Researcher: The target is an ATP-dependent DNA helicase from an unclassified Synechococcus, possibly just one domain of it.

Target sequence: MMDRVLRQLANWPMSKVDLSRGLGQKTVSGQLNKVIRLLLADGSIGYTIPAKPRSRLQRYRLTDKGRGAVRQRRNMDASREETP

Starting minibinder: HKTHEEIEEEEKELYKKHPKEAEKLEKKAKKILKKLFKKLAKGKIDGYKFYDELYEKYIPKLTDEDEDIMANPLSLPSILKRYKEFLKKEGLQ

This is the structural model for those sequences.
């Protein structure tokens, strides 16, 4: 799940609802909430409007660390394209 | 634990509650979005810069109530739908 969340954020900042929909969920899952907390804590994602935490326009965005993680995962996928 | 459809309906209702204010806000948003869509289509900006410029040029002018009114029209699904329509109209898709 963490890889899919980071990949969705590669091109666009996204709300939690946007991320959940992109995972094929109908509601925000507890697993997604945990992944977001982990990514916030490790500094891979942040907020677009940090001054307004309750704004309905708030989105998550990749940090520089998160962009590096997306590039690293893309490189790993390219070298591990050995699916049965 | 609201479904994504329930959240979307709440945001649509916020827009409908204030039809005069929503019309003024949407008219201004439409002008800014058109300019940003042109830049996006030409490859001059990416999705991050698109939202940076939108949040720089439009969002600081909004009250908290205005943000509630505009939650649906500025949602990512709505933005992407508008962008696809823009590309078709310009013959770029």
């Amino acid at each position: 799940m963490m890889d899919r969340v980071l990949r969705q954020l590669a091109n666009w900042p996204m709300s939690k609802v946007d991320l959940s929909r992109g995972l094929g969920q109908k509601t925000v899952s507890g697993q997604l909430n945990k992944v977001i907390r982990l990514l916030l804590a490790d500094g891979s994602i942040g907020y677009t409007i940090p001054a307004k935490p309750r704004s309905r326009l708030q989105r998550y965005r990749l940090t520089d660390k998160g962009r590096g993680a997306v590039r690293q995962r893309r490189n790993m996928d390219a070298s591990r394209e050995e699916t049965p | 634990h609201k479904t994504h459809e329930e959240i979307e309906e709440e945001e649509k209702e916020l827009y409908k509650k204030h039809p005069k204010e929503a019309e003024k806000l949407e008219k201004k948003a439409k002008k800014i979005l058109k300019k940003l869509f042109k830049k996006l289509a030409k490859g001059k900006i990416d999705g991050y810069k698109f939202y940076d410029e939108l949040y720089e040029k439009y969002i600081p002018k909004l009250t908290d109530e205005d943000e509630d009114i505009m939650a649906n029209p500025l949602s990512l699904p709505s933005i992407l739908k508008r962008y696809k329509e823009f590309l078709k109209k310009e013959g770029l898709q």

Modeller: All structures and outcomes here are model predictions, untested by experiment.

Researcher: After L40N, does the binder hold the target more or less tightly?

Modeller: Less tightly, the model suggests. L40, in the binder's second helix, rests against target W12. Polar asparagine loses that contact, and probably suits the broad tryptophan ring less well.

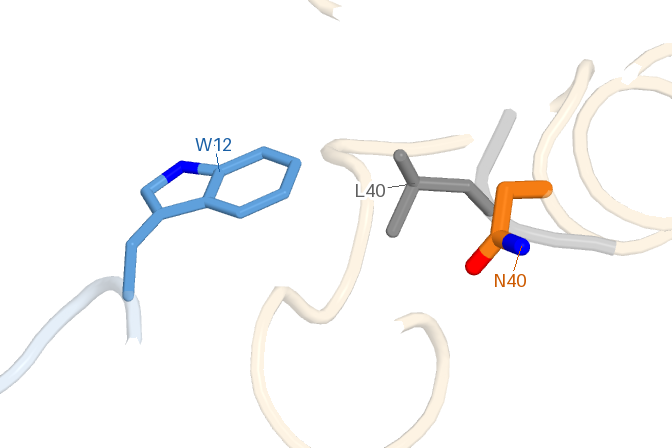
L40N beside target W12, with the old side chain gray, the new one orange and target residues blue. The close-ups each come from a single predicted structure, whose polar contacts are dashed; the text counts only contacts that most of the models share.

Researcher: Tell me what S75Y does to affinity.

Modeller: Lowers it, by prediction. This loop serine only grazes target R59. Tyrosine also reaches toward target V17, D18 and R21 but settles against none, apparently adding bulk without useful packing.

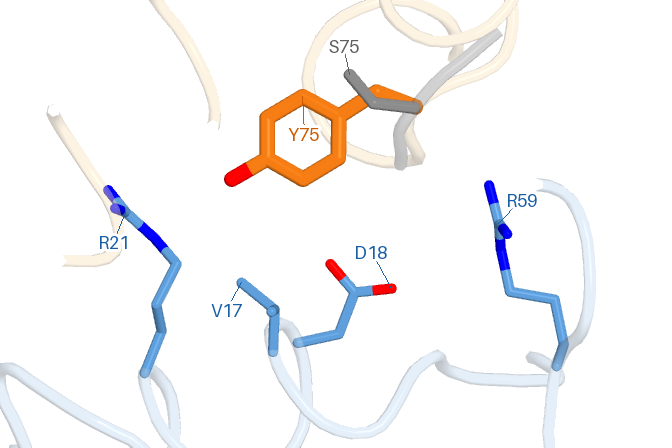
S75Y with target V17, D18, R21 and R59.

Researcher: Does P77K enhance affinity, reduce it or count as neutral?

Modeller: It is computed to be neutral. P77, in the fifth helix, just brushes target D18 and R21, and lysine finds no lasting partner. The baseline remains the starting design.

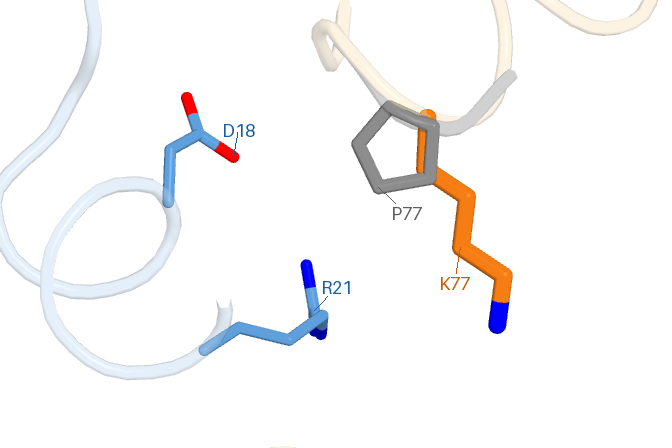
P77K near target D18 and R21.

Researcher: With F50R, I59L and E67N together, is binding tighter or looser?

Modeller: Far looser, in the prediction. Originally, binder F50 meets target W12, I59 meets target L57, and E67 engages target K52, S55 and L57. The mutant cannot be placed reliably, so its contacts are unknown and no single replacement can be blamed.

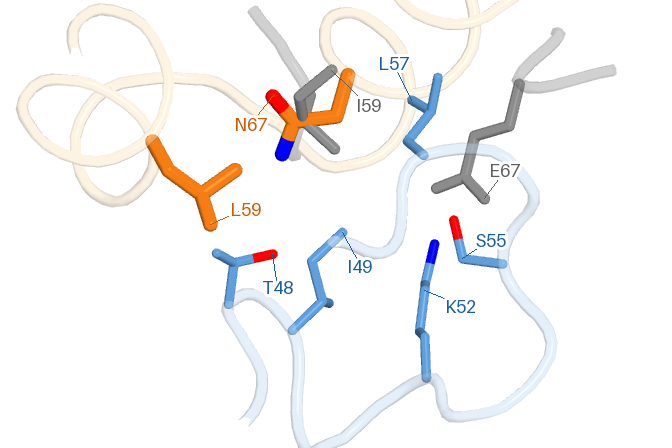
E67N and I59L, overlaid on the earlier pose, with target T48, I49, K52, S55 and L57.

Researcher: What do Y48F, E67Y and M70I do to affinity?

Modeller: They are predicted to lower it. Binder Y48, in the third helix, hydrogen-bonds to the backbone of target L9 and L62. Phenylalanine, lacking the hydroxyl, loses those bonds and leaves target W12 and P13. Binder Y67 gives up the salt bridge to target K52, while I70 gains contact with target L57. Their separate effects are unresolved.

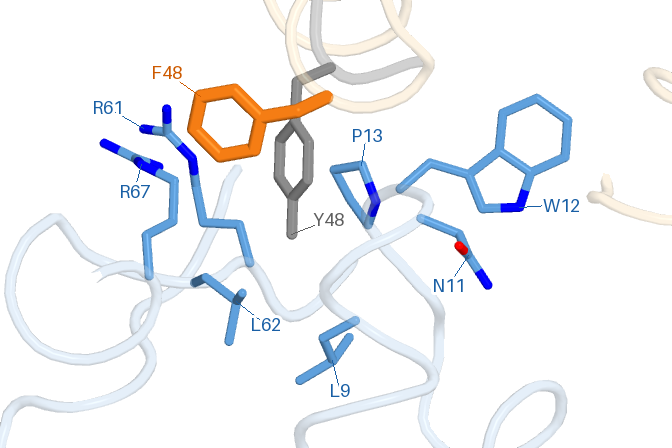
Y48F with target L9, N11, W12, P13, R61, L62 and R67.

Researcher: How would you categorise L76I?

Modeller: Affinity-neutral, as modelled. L76, in the fifth helix, lies against target W12, M14 and D18. Isoleucine drops M14 but keeps the others, which seems enough here. Leucine stays.

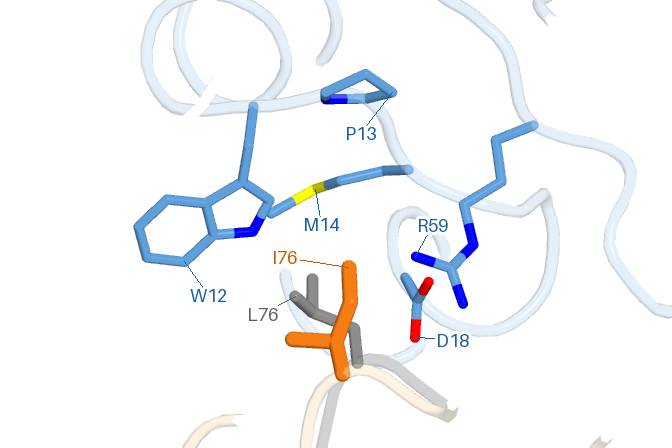
L76I with target W12, P13, M14, D18 and R59.

Researcher: After L14F, is the grip stronger or weaker?

Modeller: Apparently neither; predicted binding is about the same. This first-helix leucine touches target R56 and phenylalanine does not. That contact may matter little, or small gains elsewhere may offset it.

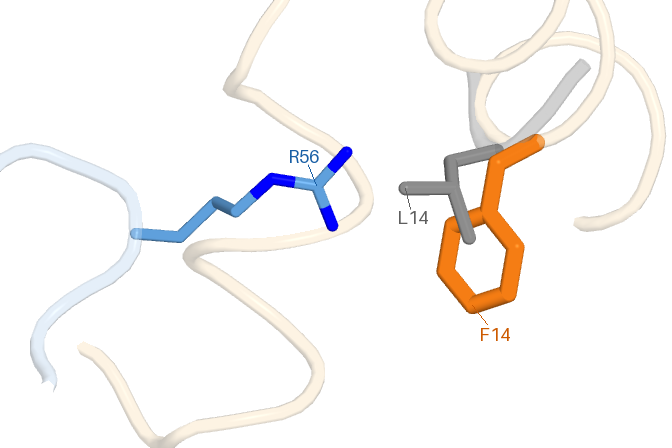
L14F near target R56.

Researcher: Tell me how G47T affects affinity.

Modeller: It raises predicted affinity. Glycine, in the third helix, hardly reaches the target. Threonine hydrogen-bonds to the backbone of target N11 and nestles against W12, so its hydroxyl and methyl plausibly both find a use. Binder I79 also meets that tryptophan, while L40 eases away. This mutant becomes the baseline.

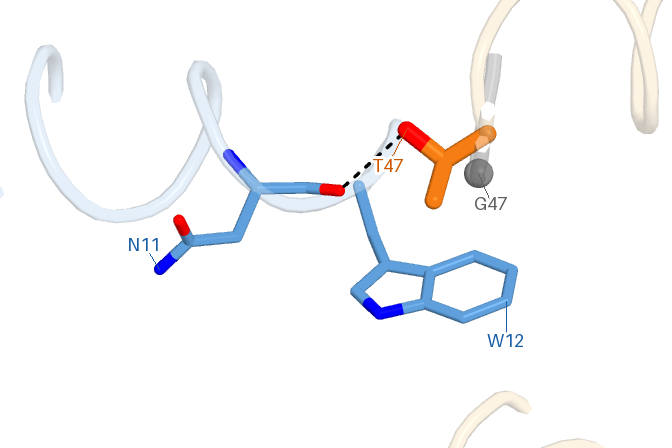
G47T with target N11 and W12.

Researcher: And how do you classify L76I on this baseline?

Modeller: Affinity-reducing, the model says. Isoleucine now keeps only target W12, losing M14 and D18, and binder F50 and I79 also leave the tryptophan. Whether its different branching is tolerated seems to depend on the surrounding packing.

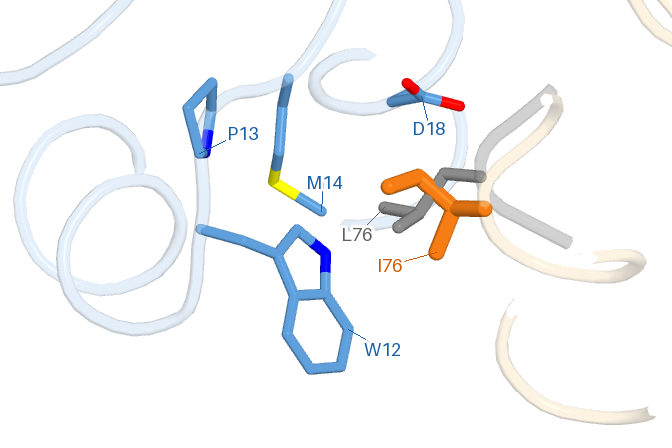
L76I with target W12, P13, M14 and D18.

Researcher: Does L80D make binding tighter or looser?

Modeller: Looser, by prediction. L80 is another fifth-helix contact with target W12, and aspartate loses it. A short, charged side chain is probably a poor fit for this nonpolar cluster.

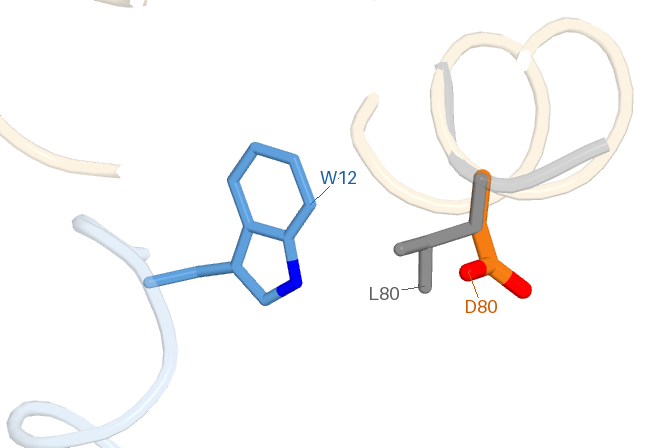
L80D beside target W12.

Researcher: What happens to affinity with H4Y, Y48E and L76F?

Modeller: The computed affinity falls sharply. Binder H4, in the first helix, hydrogen-bonds to target S20 and the backbone of Q25 and K26; tyrosine loses these bonds. Binder E48 gains a salt bridge to target R67 but forfeits the tyrosine's backbone bonds. F76 keeps the leucine's partners, so I suspect the first two replacements, though this mutant cannot separate them.

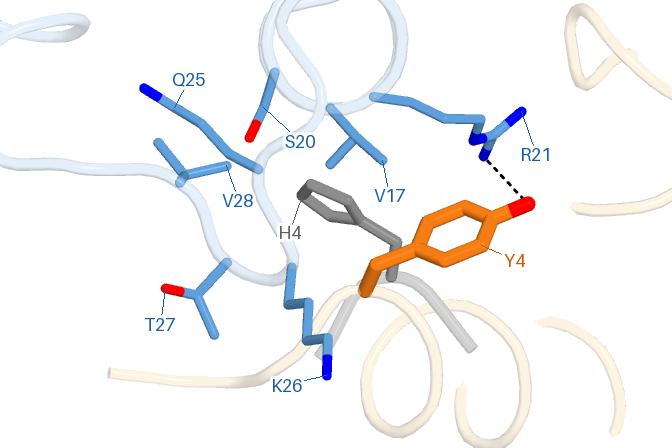
H4Y with target V17, S20, R21 and Q25 through V28.

Researcher: Categorise Y48N, E67R and A71R together.

Modeller: Strongly affinity-reducing, as predicted. Binder N48 still bonds to the backbone of target L62, but loses L9, W12 and P13. In the fourth helix, the new arginines at 67 and 71 sit near target K52 and R56 respectively. Repulsion plausibly adds to the lost packing, despite a new hydrogen bond from binder R71.

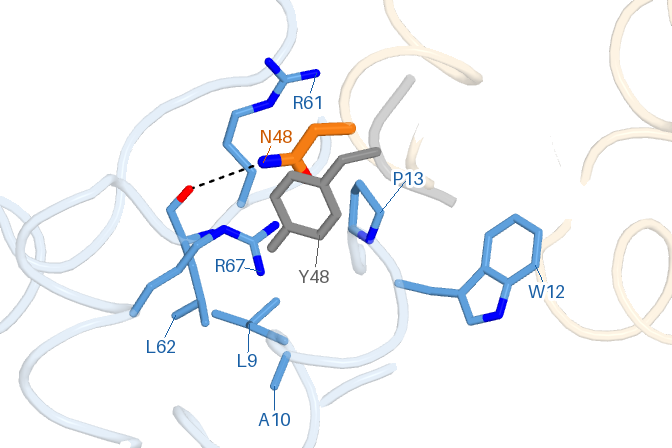
Y48N with target L9, A10, W12, P13, R61, L62 and R67.

Researcher: With E67W alone, does the binder hold on more or less firmly?

Modeller: Less firmly, the model indicates. Tryptophan lies against target I49, K52, S55 and L57, but loses the salt bridge to K52 and hydrogen bond to S55. Either those losses or the ring's bulk could be responsible.

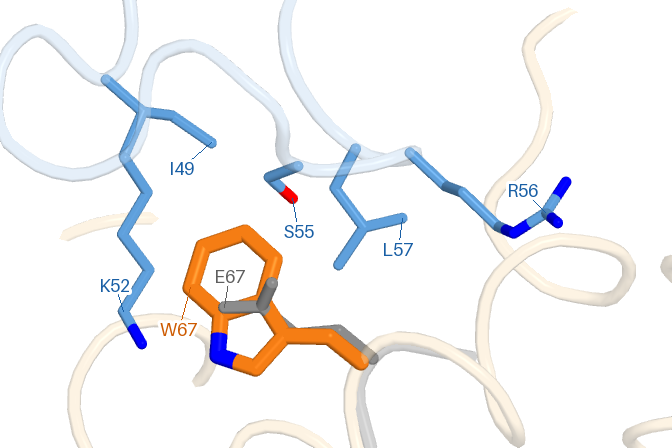
E67W with target I49, K52, S55, R56 and L57.

Researcher: Tell me what H4K does to affinity.

Modeller: Lowers it greatly, in the model. Histidine fits among target V17, S20, R21 and the Q25 to V28 loop. Lysine retains only R21 and none of the hydrogen bonds. A long, positive side chain seems ill suited to this site, flanked by target R21 and K26.

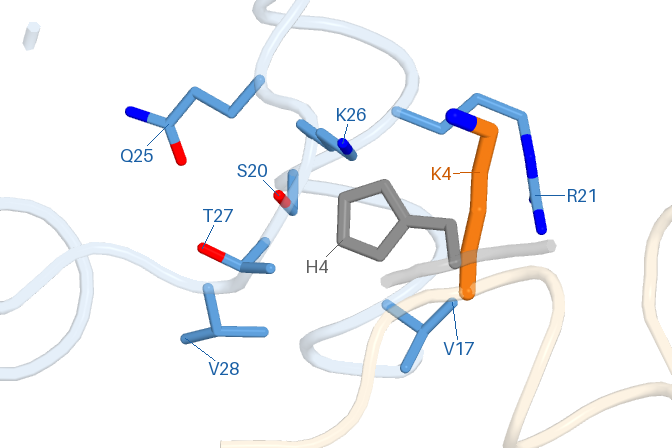
H4K with target V17, S20, R21 and Q25 through V28.

Researcher: Which category do F50M, A71L and L80F fall into?

Modeller: Affinity-reducing, by computation. Binder M50 and F80 still touch target W12, and L71 adds target L57 to the alanine's contact with R56. Binder Y48 shifts slightly, but the contacts do not explain the drop.

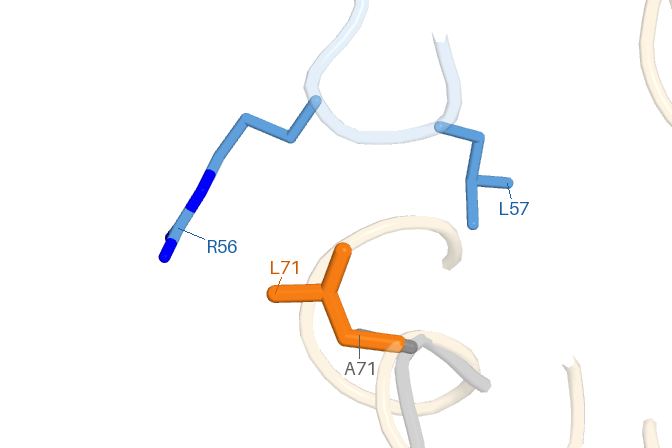
A71L with target R56 and L57.

Researcher: After L40Y, A71L and L74E, is binding stronger or weaker?

Modeller: It is expected to be much weaker. In the baseline, binder L40 skims target W12, A71 meets target R56, and loop residue L74 rests on target L57 while its backbone bonds to R59. No trustworthy arrangement emerges for the mutant. A charge replacing that loop leucine could be costly, but that is conjecture.

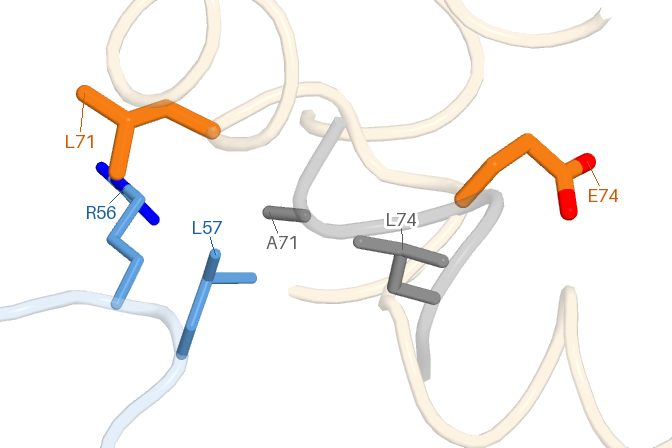
L74E and A71L, overlaid on the earlier pose, with target R56 and L57.

Researcher: What does E67I do to affinity?

Modeller: Leaves it about unchanged, the model predicts. Isoleucine keeps target L57 but loses the bonds to K52 and S55, while binder E10 pairs with target R56. Those lost bonds thus look dispensable, which points toward bulk as tryptophan's problem. The baseline keeps glutamate.

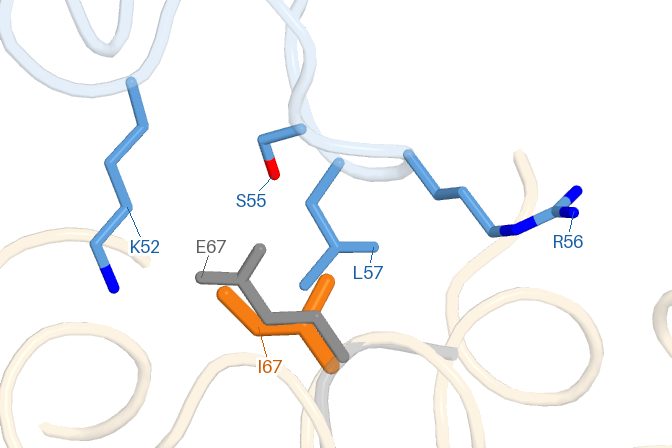
E67I with target K52, S55, R56 and L57.

Researcher: Categorise H4N, L40M and E67S together.

Modeller: Affinity-enhancing, as modelled, and all are carried forward. Binder N4 preserves the histidine's hydrogen bonds and adds bonds involving target R21 and K26. M40 only skims target W12, and S67 keeps just target L57. Binder T3, I7 and E8 also engage target T27, V17 and R21 respectively. A compact amide plausibly suits that site, but no replacement can take sole credit.

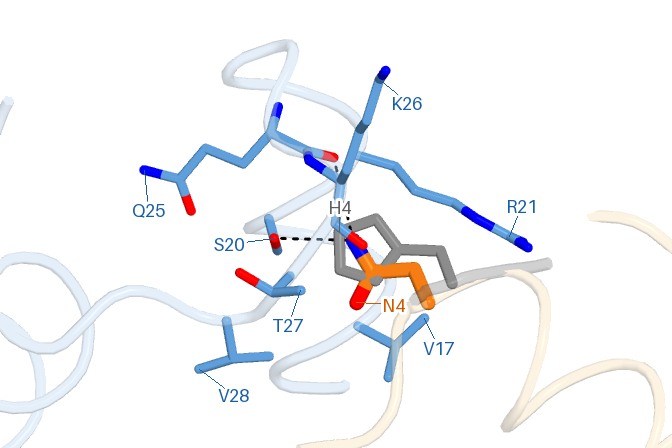
H4N with target V17, S20, R21 and Q25 through V28.

Researcher: After P60K, does the binder hold the target more or less tightly?

Modeller: More tightly, by prediction, so it becomes the baseline. Neither residue makes lasting contact with the target, and binder Y55 actually loses target T48 and L57. The contacts offer no explanation, though removing a proline may relax the third helix.

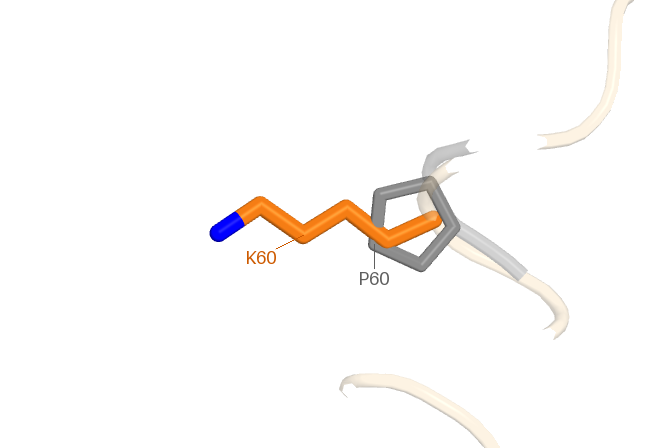
P60K, with no target residue close enough to draw.

Researcher: Which design comes out best overall?

Modeller: That last mutant, carrying H4N, L40M, G47T, P60K and E67S. Its interface is modelled with confidence, and it is predicted to bind far better than the start.

Final sequence: HKTNEEIEEEEKELYKKHPKEAEKLEKKAKKILKKLFKKMAKGKIDTYKFYDELYEKYIKKLTDEDSDIMANPLSLPSILKRYKEFLKKEGLQ

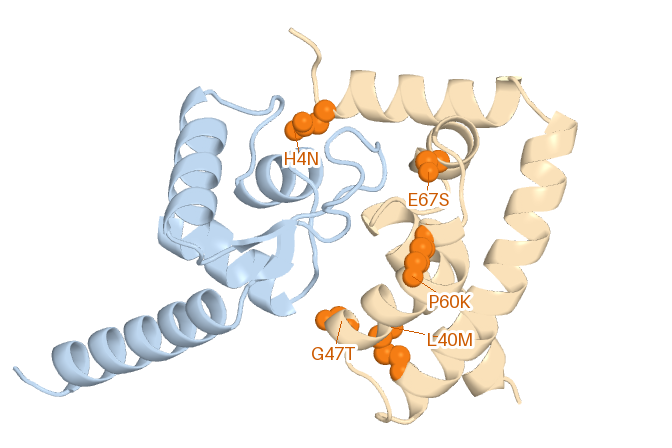
The final complex, with the target pale blue, the binder pale orange and changed side chains as orange spheres.

Researcher: What does this target want from a binder?

Modeller: The predictions favor a nonpolar cradle for target W12, built from binder M40, F50, L76, I79 and L80. Beside it, they favor threonine at 47 and tyrosine at 48, which combine packing with hydrogen bonds to the target's backbone. Position 4 does best with a compact hydrogen-bonding side chain, asparagine or histidine, facing target S20, Q25 and K26.

In the final model, binder I59 and L74 cover target L57, and acidic E8, E10, E11, D64 and D68 pair with target R21, R56 and K52. Position 67 accepts serine, isoleucine or glutamate, and lysine is preferred to proline at 60.

The predictions argue against asparagine at 40, aspartate at 80, lysine at 4 and large rings at 67 or 75. More tentatively, since these come from combined replacements, they discourage replacing binder Y48 or placing positive charge opposite target K52 and R56.